# Tuning a minibinder against an archaeal DUF5680 protein

A phenylalanine on a strand of the target sits in the site examined here, with two methionines nearby and a mix of charged and nonpolar side chains beyond. The target is a DUF5680 domain-containing protein from a Candidatus Bathyarchaeota archaeon, possibly represented by just one domain. Nothing was measured: every structure and outcome below is a computed prediction.

Target sequence: MELEDFLVMAKKSTNGSQEAEPVQLNDGSKEYRFEMENYVFRDRFFGGNPFVGEEVVYWKGDPIWSMNYYGKATSRTPEEVFKFLTKVLGAVEKKKPYRGTERFSDGLWEYRFMSRGNVYSFWGEEEVINNGIKVHWLRFHGGEIGEQPINTIGV

Starting 64-residue minibinder: NNSHLSLEERMMLEIKEGLKEAKEEFAEIVKAEGTEGFSKEDLGHNYQSLASEVISEKIKELLQ

Backbone model:
Amino acid sequence: MELEDFLVMAKKSTNGSQEAEPVQLNDGSKEYRFEMENYVFRDRFFGGNPFVGEEVVYWKGDPIWSMNYYGKATSRTPEEVFKFLTKVLGAVEKKKPYRGTERFSDGLWEYRFMSRGNVYSFWGEEEVINNGIKVHWLRFHGGEIGEQPINTIGV
Amino acid sequence: NNSHLSLEERMMLEIKEGLKEAKEEFAEIVKAEGTEGFSKEDLGHNYQSLASEVISEKIKELLQ
């Protein structure tokens, strides 16, 4: 199983699912966790609105990949923005498994992201437009986690 | 049962079903065994591990 395949399954099962529930941690954060074979995915985040979080993938217990994000819903009804974002995150694709799909529409709701780099080293930003009004922005970055020398991931 | 659905659509349905099954199974475990000696954080992680196992099995079956 490739990292990108695991990320798609993990994100669809957690932050991309209306049915998934995060765990409240003692440090004021919440966390999603998903495990399959030798992989573990964690998505730990702080806040409500604005919000900040970090995804980490482990392979056989070693951290090999991460993504950090910081975002805000700028709507008077941010709950609607978050509900739409979850639907978008559930549409995550293997090609760029950072957030959702690069473009997503549902009626008057529109989502897109832009990125530079690749899954091993990237940065980008996303936005949501509702009925022509920007109601969300977010910035993200991430990539592989290296150690000296890295024999567990071959880089 | 839904041969017109894409693999992605079928995967999302299996994930939803797996989450529902894990929630029900975990509730039965807690009812039977209680929570003595476990923090809320411990219980949360135990649930997420169970949900991962249930979902992983459904995905493996779907991909066969």

The binder's helix 1 meets the target's helical residues M9, K12 and S13 and the loop from E19 to E21. Helix 2 lies against strand residues, including V23, L25 and the phenylalanine, F34. Each round edits the running best, initially the starting design.

## 1. S52→L

The S52→L variant is predicted to bind far less strongly than the running best. The serine, in helix 2, rests against the target's F34 and E35 and hydrogen-bonds to the E35 backbone. With leucine, no reliable complex emerges. A larger side chain without a hydroxyl probably disrupts this close approach to the strand.

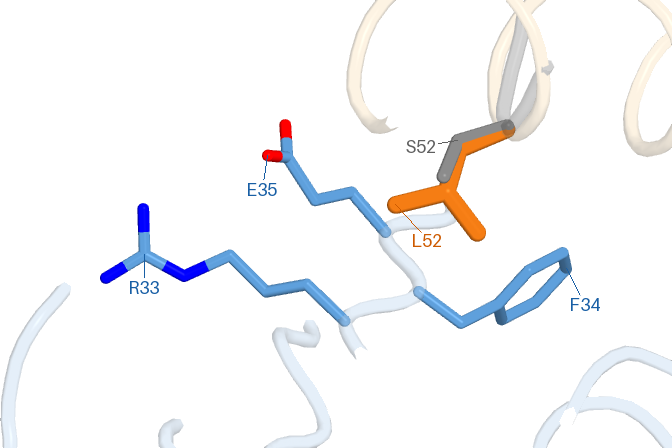
S52→L overlaid on the earlier pose near target R33, F34 and E35, with the old side chain gray, the new one orange and target residues blue. Each close-up shows one of several predicted models, with close polar atoms joined by dashes; the description keeps to bonds found in a majority of the models.

## 2. E8→Q and K16→Q

Together, E8→Q and K16→Q weaken predicted binding. Both remove a charge from helix 1. At position 8, a salt bridge to the target's K12 becomes a hydrogen bond, while Q16 only grazes the target's E19, against which the lysine rested. The binder's Q48 also loses contact with target R33. Weaker charge pairing is a plausible cause, but the two edits cannot be separated.

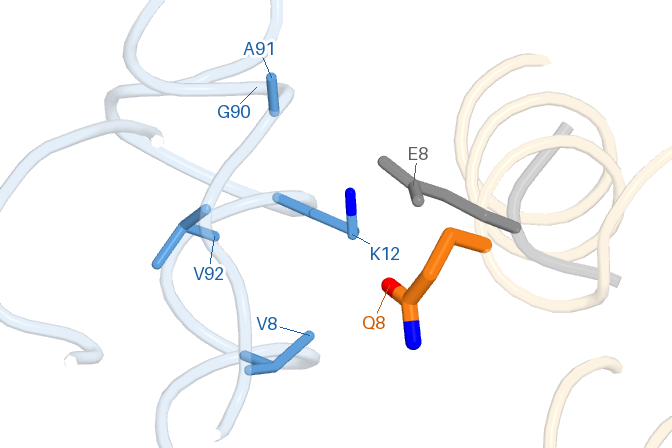
E8→Q beside target K12, G90, A91 and V92.

## 3. E8→D and E24→K

The pair E8→D and E24→K is predicted to bind more tightly than the running best. Aspartate keeps the salt bridge to target K12 with a shorter side chain. Position 24, also in helix 1, has no lasting target contact as either residue. A less flexible bridge or reduced repulsion from the acidic target might help, though neither edit is tested alone. Both are carried forward.

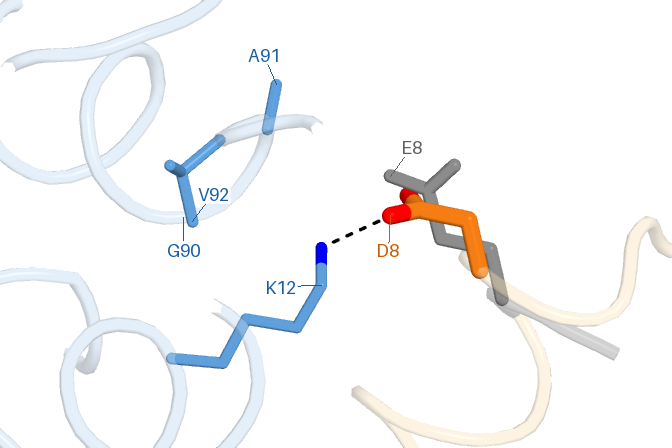
E8→D beside target K12, G90, A91 and V92.

## 4. M12→E and E41→Y

For M12→E with E41→Y, the model points to a large loss in affinity. The binder's M12 lies against target K12. Its replacement forms a salt bridge with that lysine, but D8 loses its own, suggesting that the two acids compete. In helix 2, Y41 keeps the glutamate's contact with target L25 but not its hydrogen bond to N26. Either edit could account for the loss.

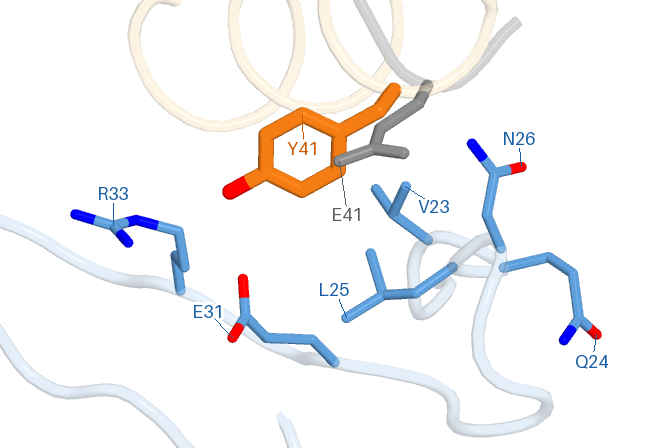
E41→Y among target V23, L25, N26, E31 and R33.

## 5. D8→Y and L19→T

Carrying D8→Y and L19→T, the modelled complex appears far less stable than the running best. The binder has no dependable placement, so new contacts cannot be read. Tyrosine lacks the charge that paired D8 with target K12, and threonine offers less nonpolar surface than the leucine that lay against target E19 and A20. Helix 1 may lose two supports at once.

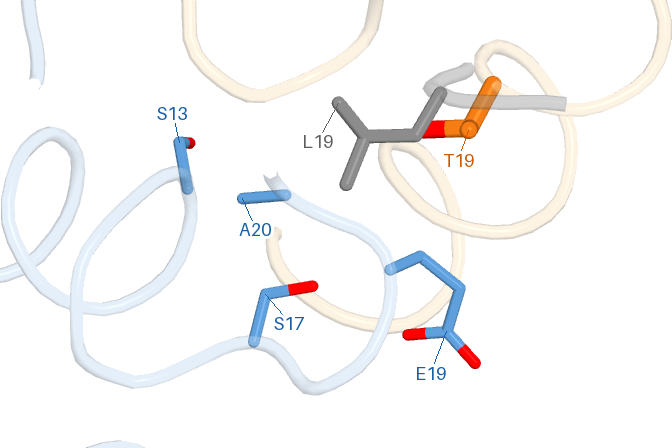
L19→T overlaid on the earlier pose near target S13, S17, E19 and A20.

## 6. E53→K

The E53→K variant is predicted to bind more strongly than the running best. Neither residue at this helix 2 position touches the target consistently, and the binder's H45 actually loses contact with target R33, so contacts do not explain the gain. Longer-range attraction is one possibility, since the target's E35 lies against neighboring S52. The edit is kept.

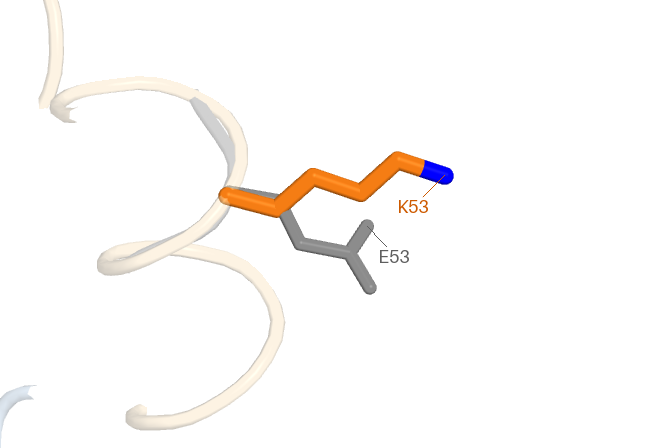
E53→K, with no target residue close enough to be drawn.

## 7. E41→V and I59→E

Combining E41→V and I59→E sharply weakens predicted binding. In the running best, E41 lies along target V23 and L25, and I59, further along helix 2, sits against target M9 and M36. The variant finds no convincing binding position. Placing a carboxylate against two methionines is likely to be costly, although the shorter valine may also contribute.

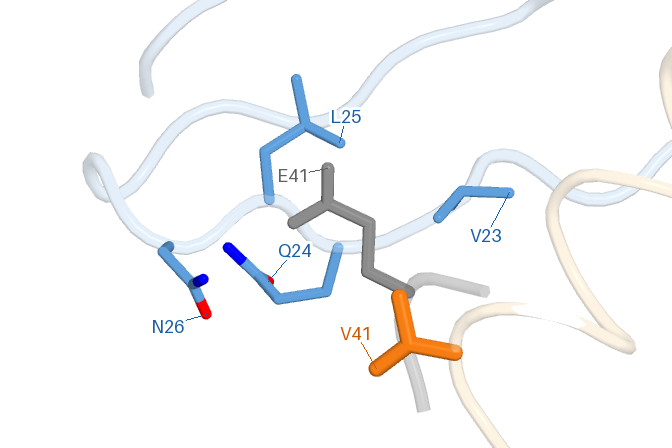
E41→V overlaid on the earlier pose near target V23, Q24, L25 and N26.

## 8. E41→K and S56→D

With E41→K and S56→D, the computed complex is probably much looser than the running best. No trustworthy arrangement is found. S56 hydrogen-bonds to the target's E35 backbone and touches M36. Unlike serine, a charged aspartate side chain cannot donate a hydrogen bond, and it would approach an acidic stretch of the target. The effect of reversing the charge at position 41, beside target V23 and L25, is unresolved.

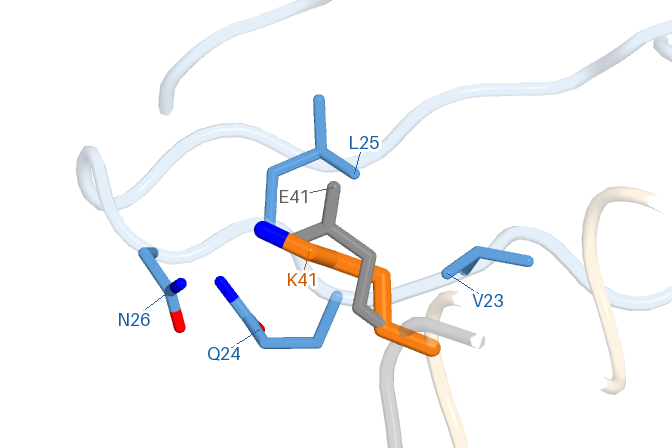
E41→K overlaid on the earlier pose near target V23, Q24, L25 and N26.

## 9. S52→Y

The predicted effect of S52→Y is a large loss in affinity. As with leucine, the model cannot settle on a complex. Tyrosine has a hydroxyl, but at the far end of a bulky ring, poorly placed to reproduce serine's bond to the target's E35 backbone. Both substitutions suggest that there is little room against target F34 and E35.

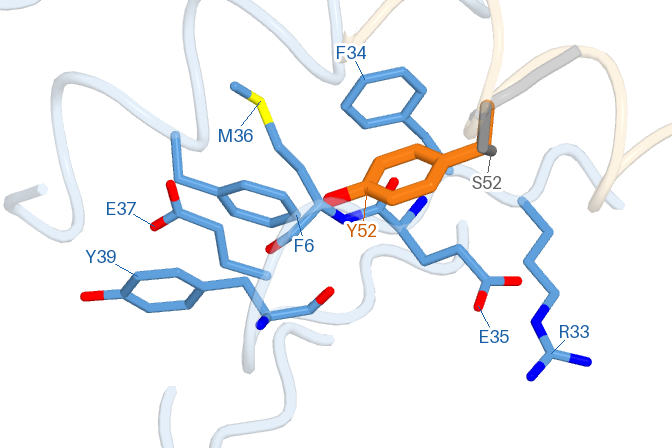
S52→Y overlaid on the earlier pose near target F34, E35, M36 and Y39.

## 10. E21→I

Carrying E21→I, the modelled complex appears about as stable as the running best. The binder's position 21, in helix 1, makes no persistent target contact before or after the edit, which fits its indifference to this swap. It also shows that removing an acid does not always help. The running best keeps its glutamate.

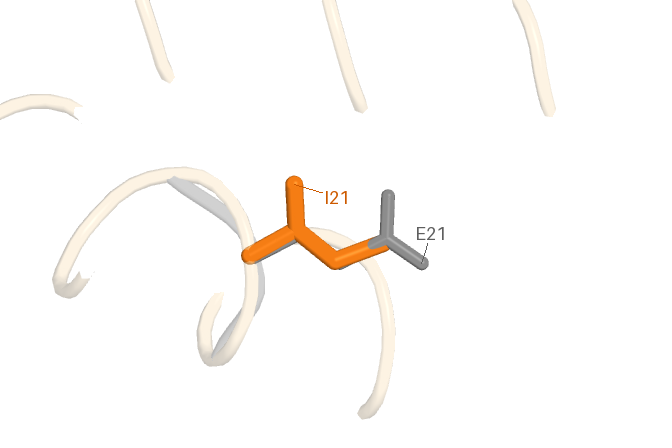
E21→I, with no target residue near enough to appear.

## 11. K23→Y and I59→E

The variant with K23→Y and I59→E is predicted to bind much less strongly than the running best. K23, in helix 1, forms a salt bridge with target E21 and a hydrogen bond to the target's E19 backbone. Tyrosine gives up that charge, while E59 again replaces a nonpolar partner of target M9 and M36. The binder's placement becomes uncertain. Both variants containing E59 fare badly, which implicates it without isolating it.

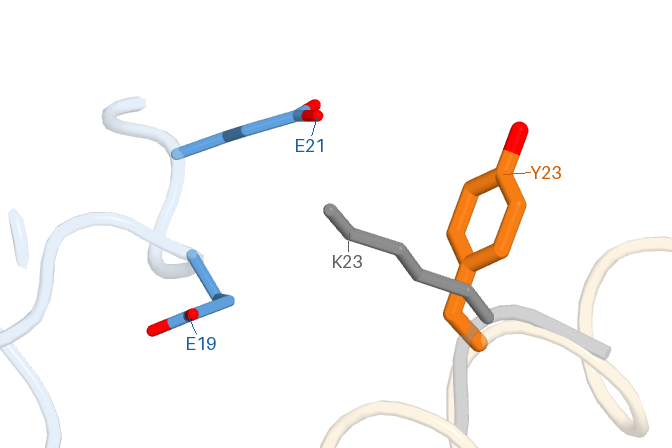
K23→Y overlaid on the earlier pose near target E19 and E21.

## 12. E41→D and S56→D

Together, E41→D and S56→D greatly weaken predicted binding. Again no well-defined complex forms. D41 preserves the charge but has less reach toward target V23 and L25. Because D56 fares equally badly with an acid or a base at position 41, losing serine's bond to the target's E35 backbone is the simpler explanation, though still an inference.

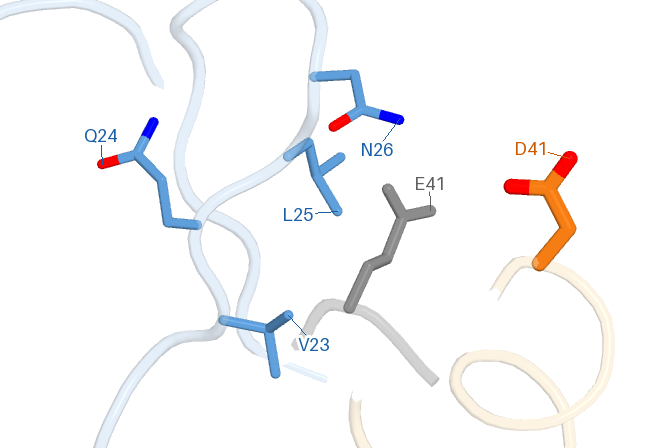
E41→D overlaid on the earlier pose near target V23, Q24, L25 and N26.

## 13. L19→Y and E41→Q

The pair L19→Y and E41→Q is predicted to bind more tightly than the running best. Y19 retains leucine's contacts with target E19 and A20 and adds a hydrogen bond to the target's S13 backbone. Q41 still lies along target V23 and L25, now uncharged. Elsewhere, the binder's H45 regains target R33, while K16 loses a salt bridge to target E19. The new hydrogen bond and a neutral residue beside nonpolar ones could each help. Both edits are carried forward.

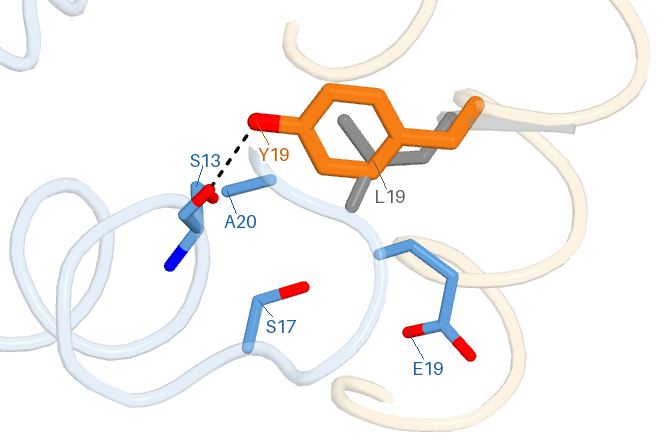
L19→Y beside target S13, S17, E19 and A20.

## 14. I15→L and I59→V

For I15→L with I59→V, the model indicates a large drop in affinity. L15, in helix 1, touches target K12 and S13 just as isoleucine does. V59 keeps target M9 and also meets M36, which I59 no longer touches in the running best. These contacts do not explain the loss. Side-chain shape may matter at one or both positions.

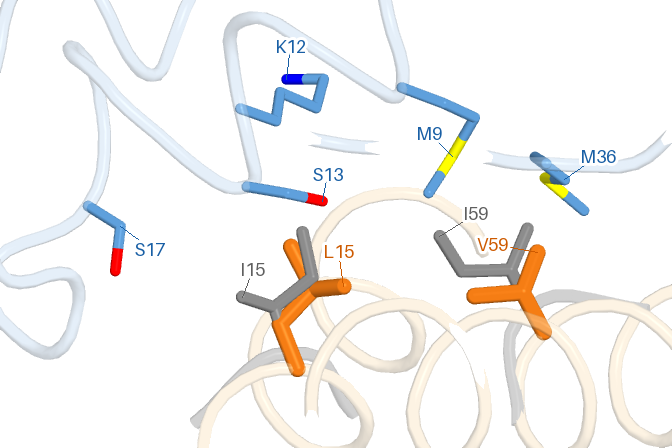
I15→L and I59→V among target M9, K12, S13, S17 and M36.

## 15. I15→M

Carrying I15→M, the modelled complex appears less stable than the running best. Methionine keeps the contacts with target K12 and S13 and reaches M9 as well, so the extra contact brings no net benefit. The compact, more rigid isoleucine probably fits this part of the target's helix better than a flexible chain.

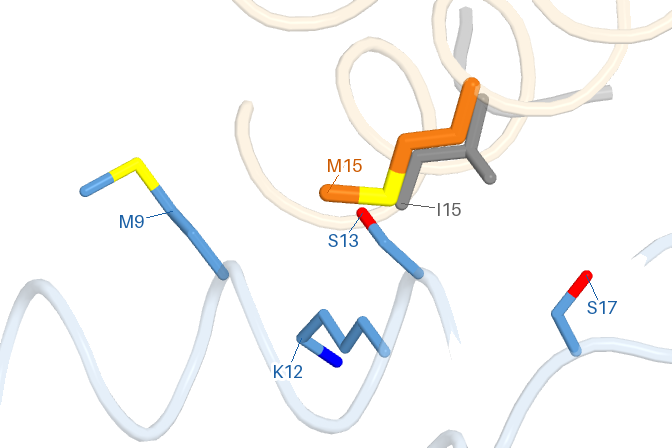
I15→M beside target M9, K12, S13 and S17.

## 16. I15→T and K16→E

The variant with I15→T and K16→E is predicted to bind far less strongly than the running best. The model gives it no consistent position on the target. Threonine is branched like isoleucine but offers target K12 and S13 a smaller, more polar surface. E16 would put an acid next to target E19, where lysine rested. Either change could dislodge helix 1.

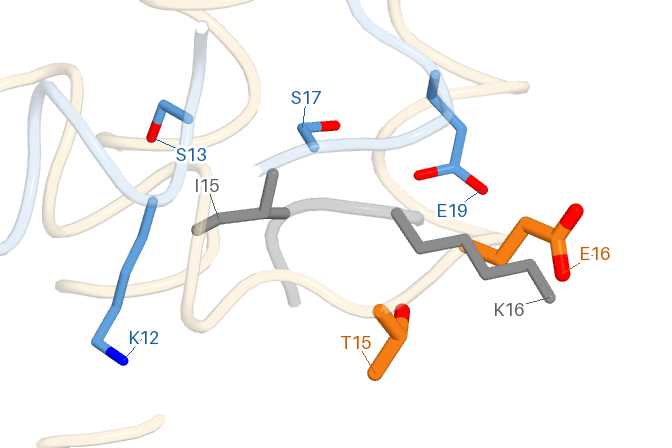
I15→T and K16→E overlaid on the earlier pose near target K12, S13, S17 and E19.

## The best design and what the target favors

The best design comes from round 13 and carries E8→D, L19→Y, E24→K, E41→Q and E53→K. Its interface is modelled with confidence, and it is predicted to bind far more strongly than the starting design.

Final sequence: NNSHLSLDERMMLEIKEGYKEAKKEFAEIVKAEGTEGFSKQDLGHNYQSLASKVISEKIKELLQ

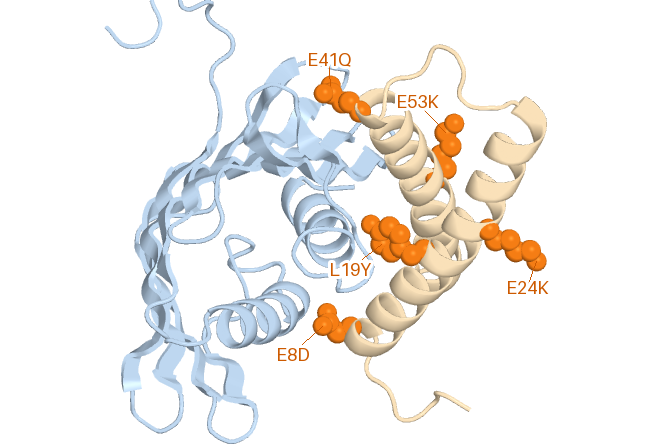
The final complex, with the target pale blue, the binder pale orange and side chains that differ from the start shown as orange spheres.

On helix 2, the predictions favor small hydrogen-bonding residues against the target's E35 backbone. The evidence is direct for S52 and comes from paired edits for S56. They also favor isoleucine at position 59, against target M9, and accommodate glutamine at 41, along V23 and L25. The binder's H45 and Q48 bond to target E31, I55 meets F34, M11 meets M9 and K12, and K60 pairs with E37, but none of these positions is varied.

On helix 1, the predictions favor isoleucine at position 15, against target K12 and S13. Paired edits support an acid at 8 for target K12, methionine at 12 alongside it, lysine at 16 near target E19, and tyrosine at 19 reaching the S13 backbone. Away from direct contact, lysine is preferred to glutamate at 53.

The predictions argue against bulk at position 52 and methionine at 15 and, less directly, against acids at 12, 16, 56 and 59. Even conservative nonpolar swaps can be costly at this site, and an added contact does not by itself improve predicted binding.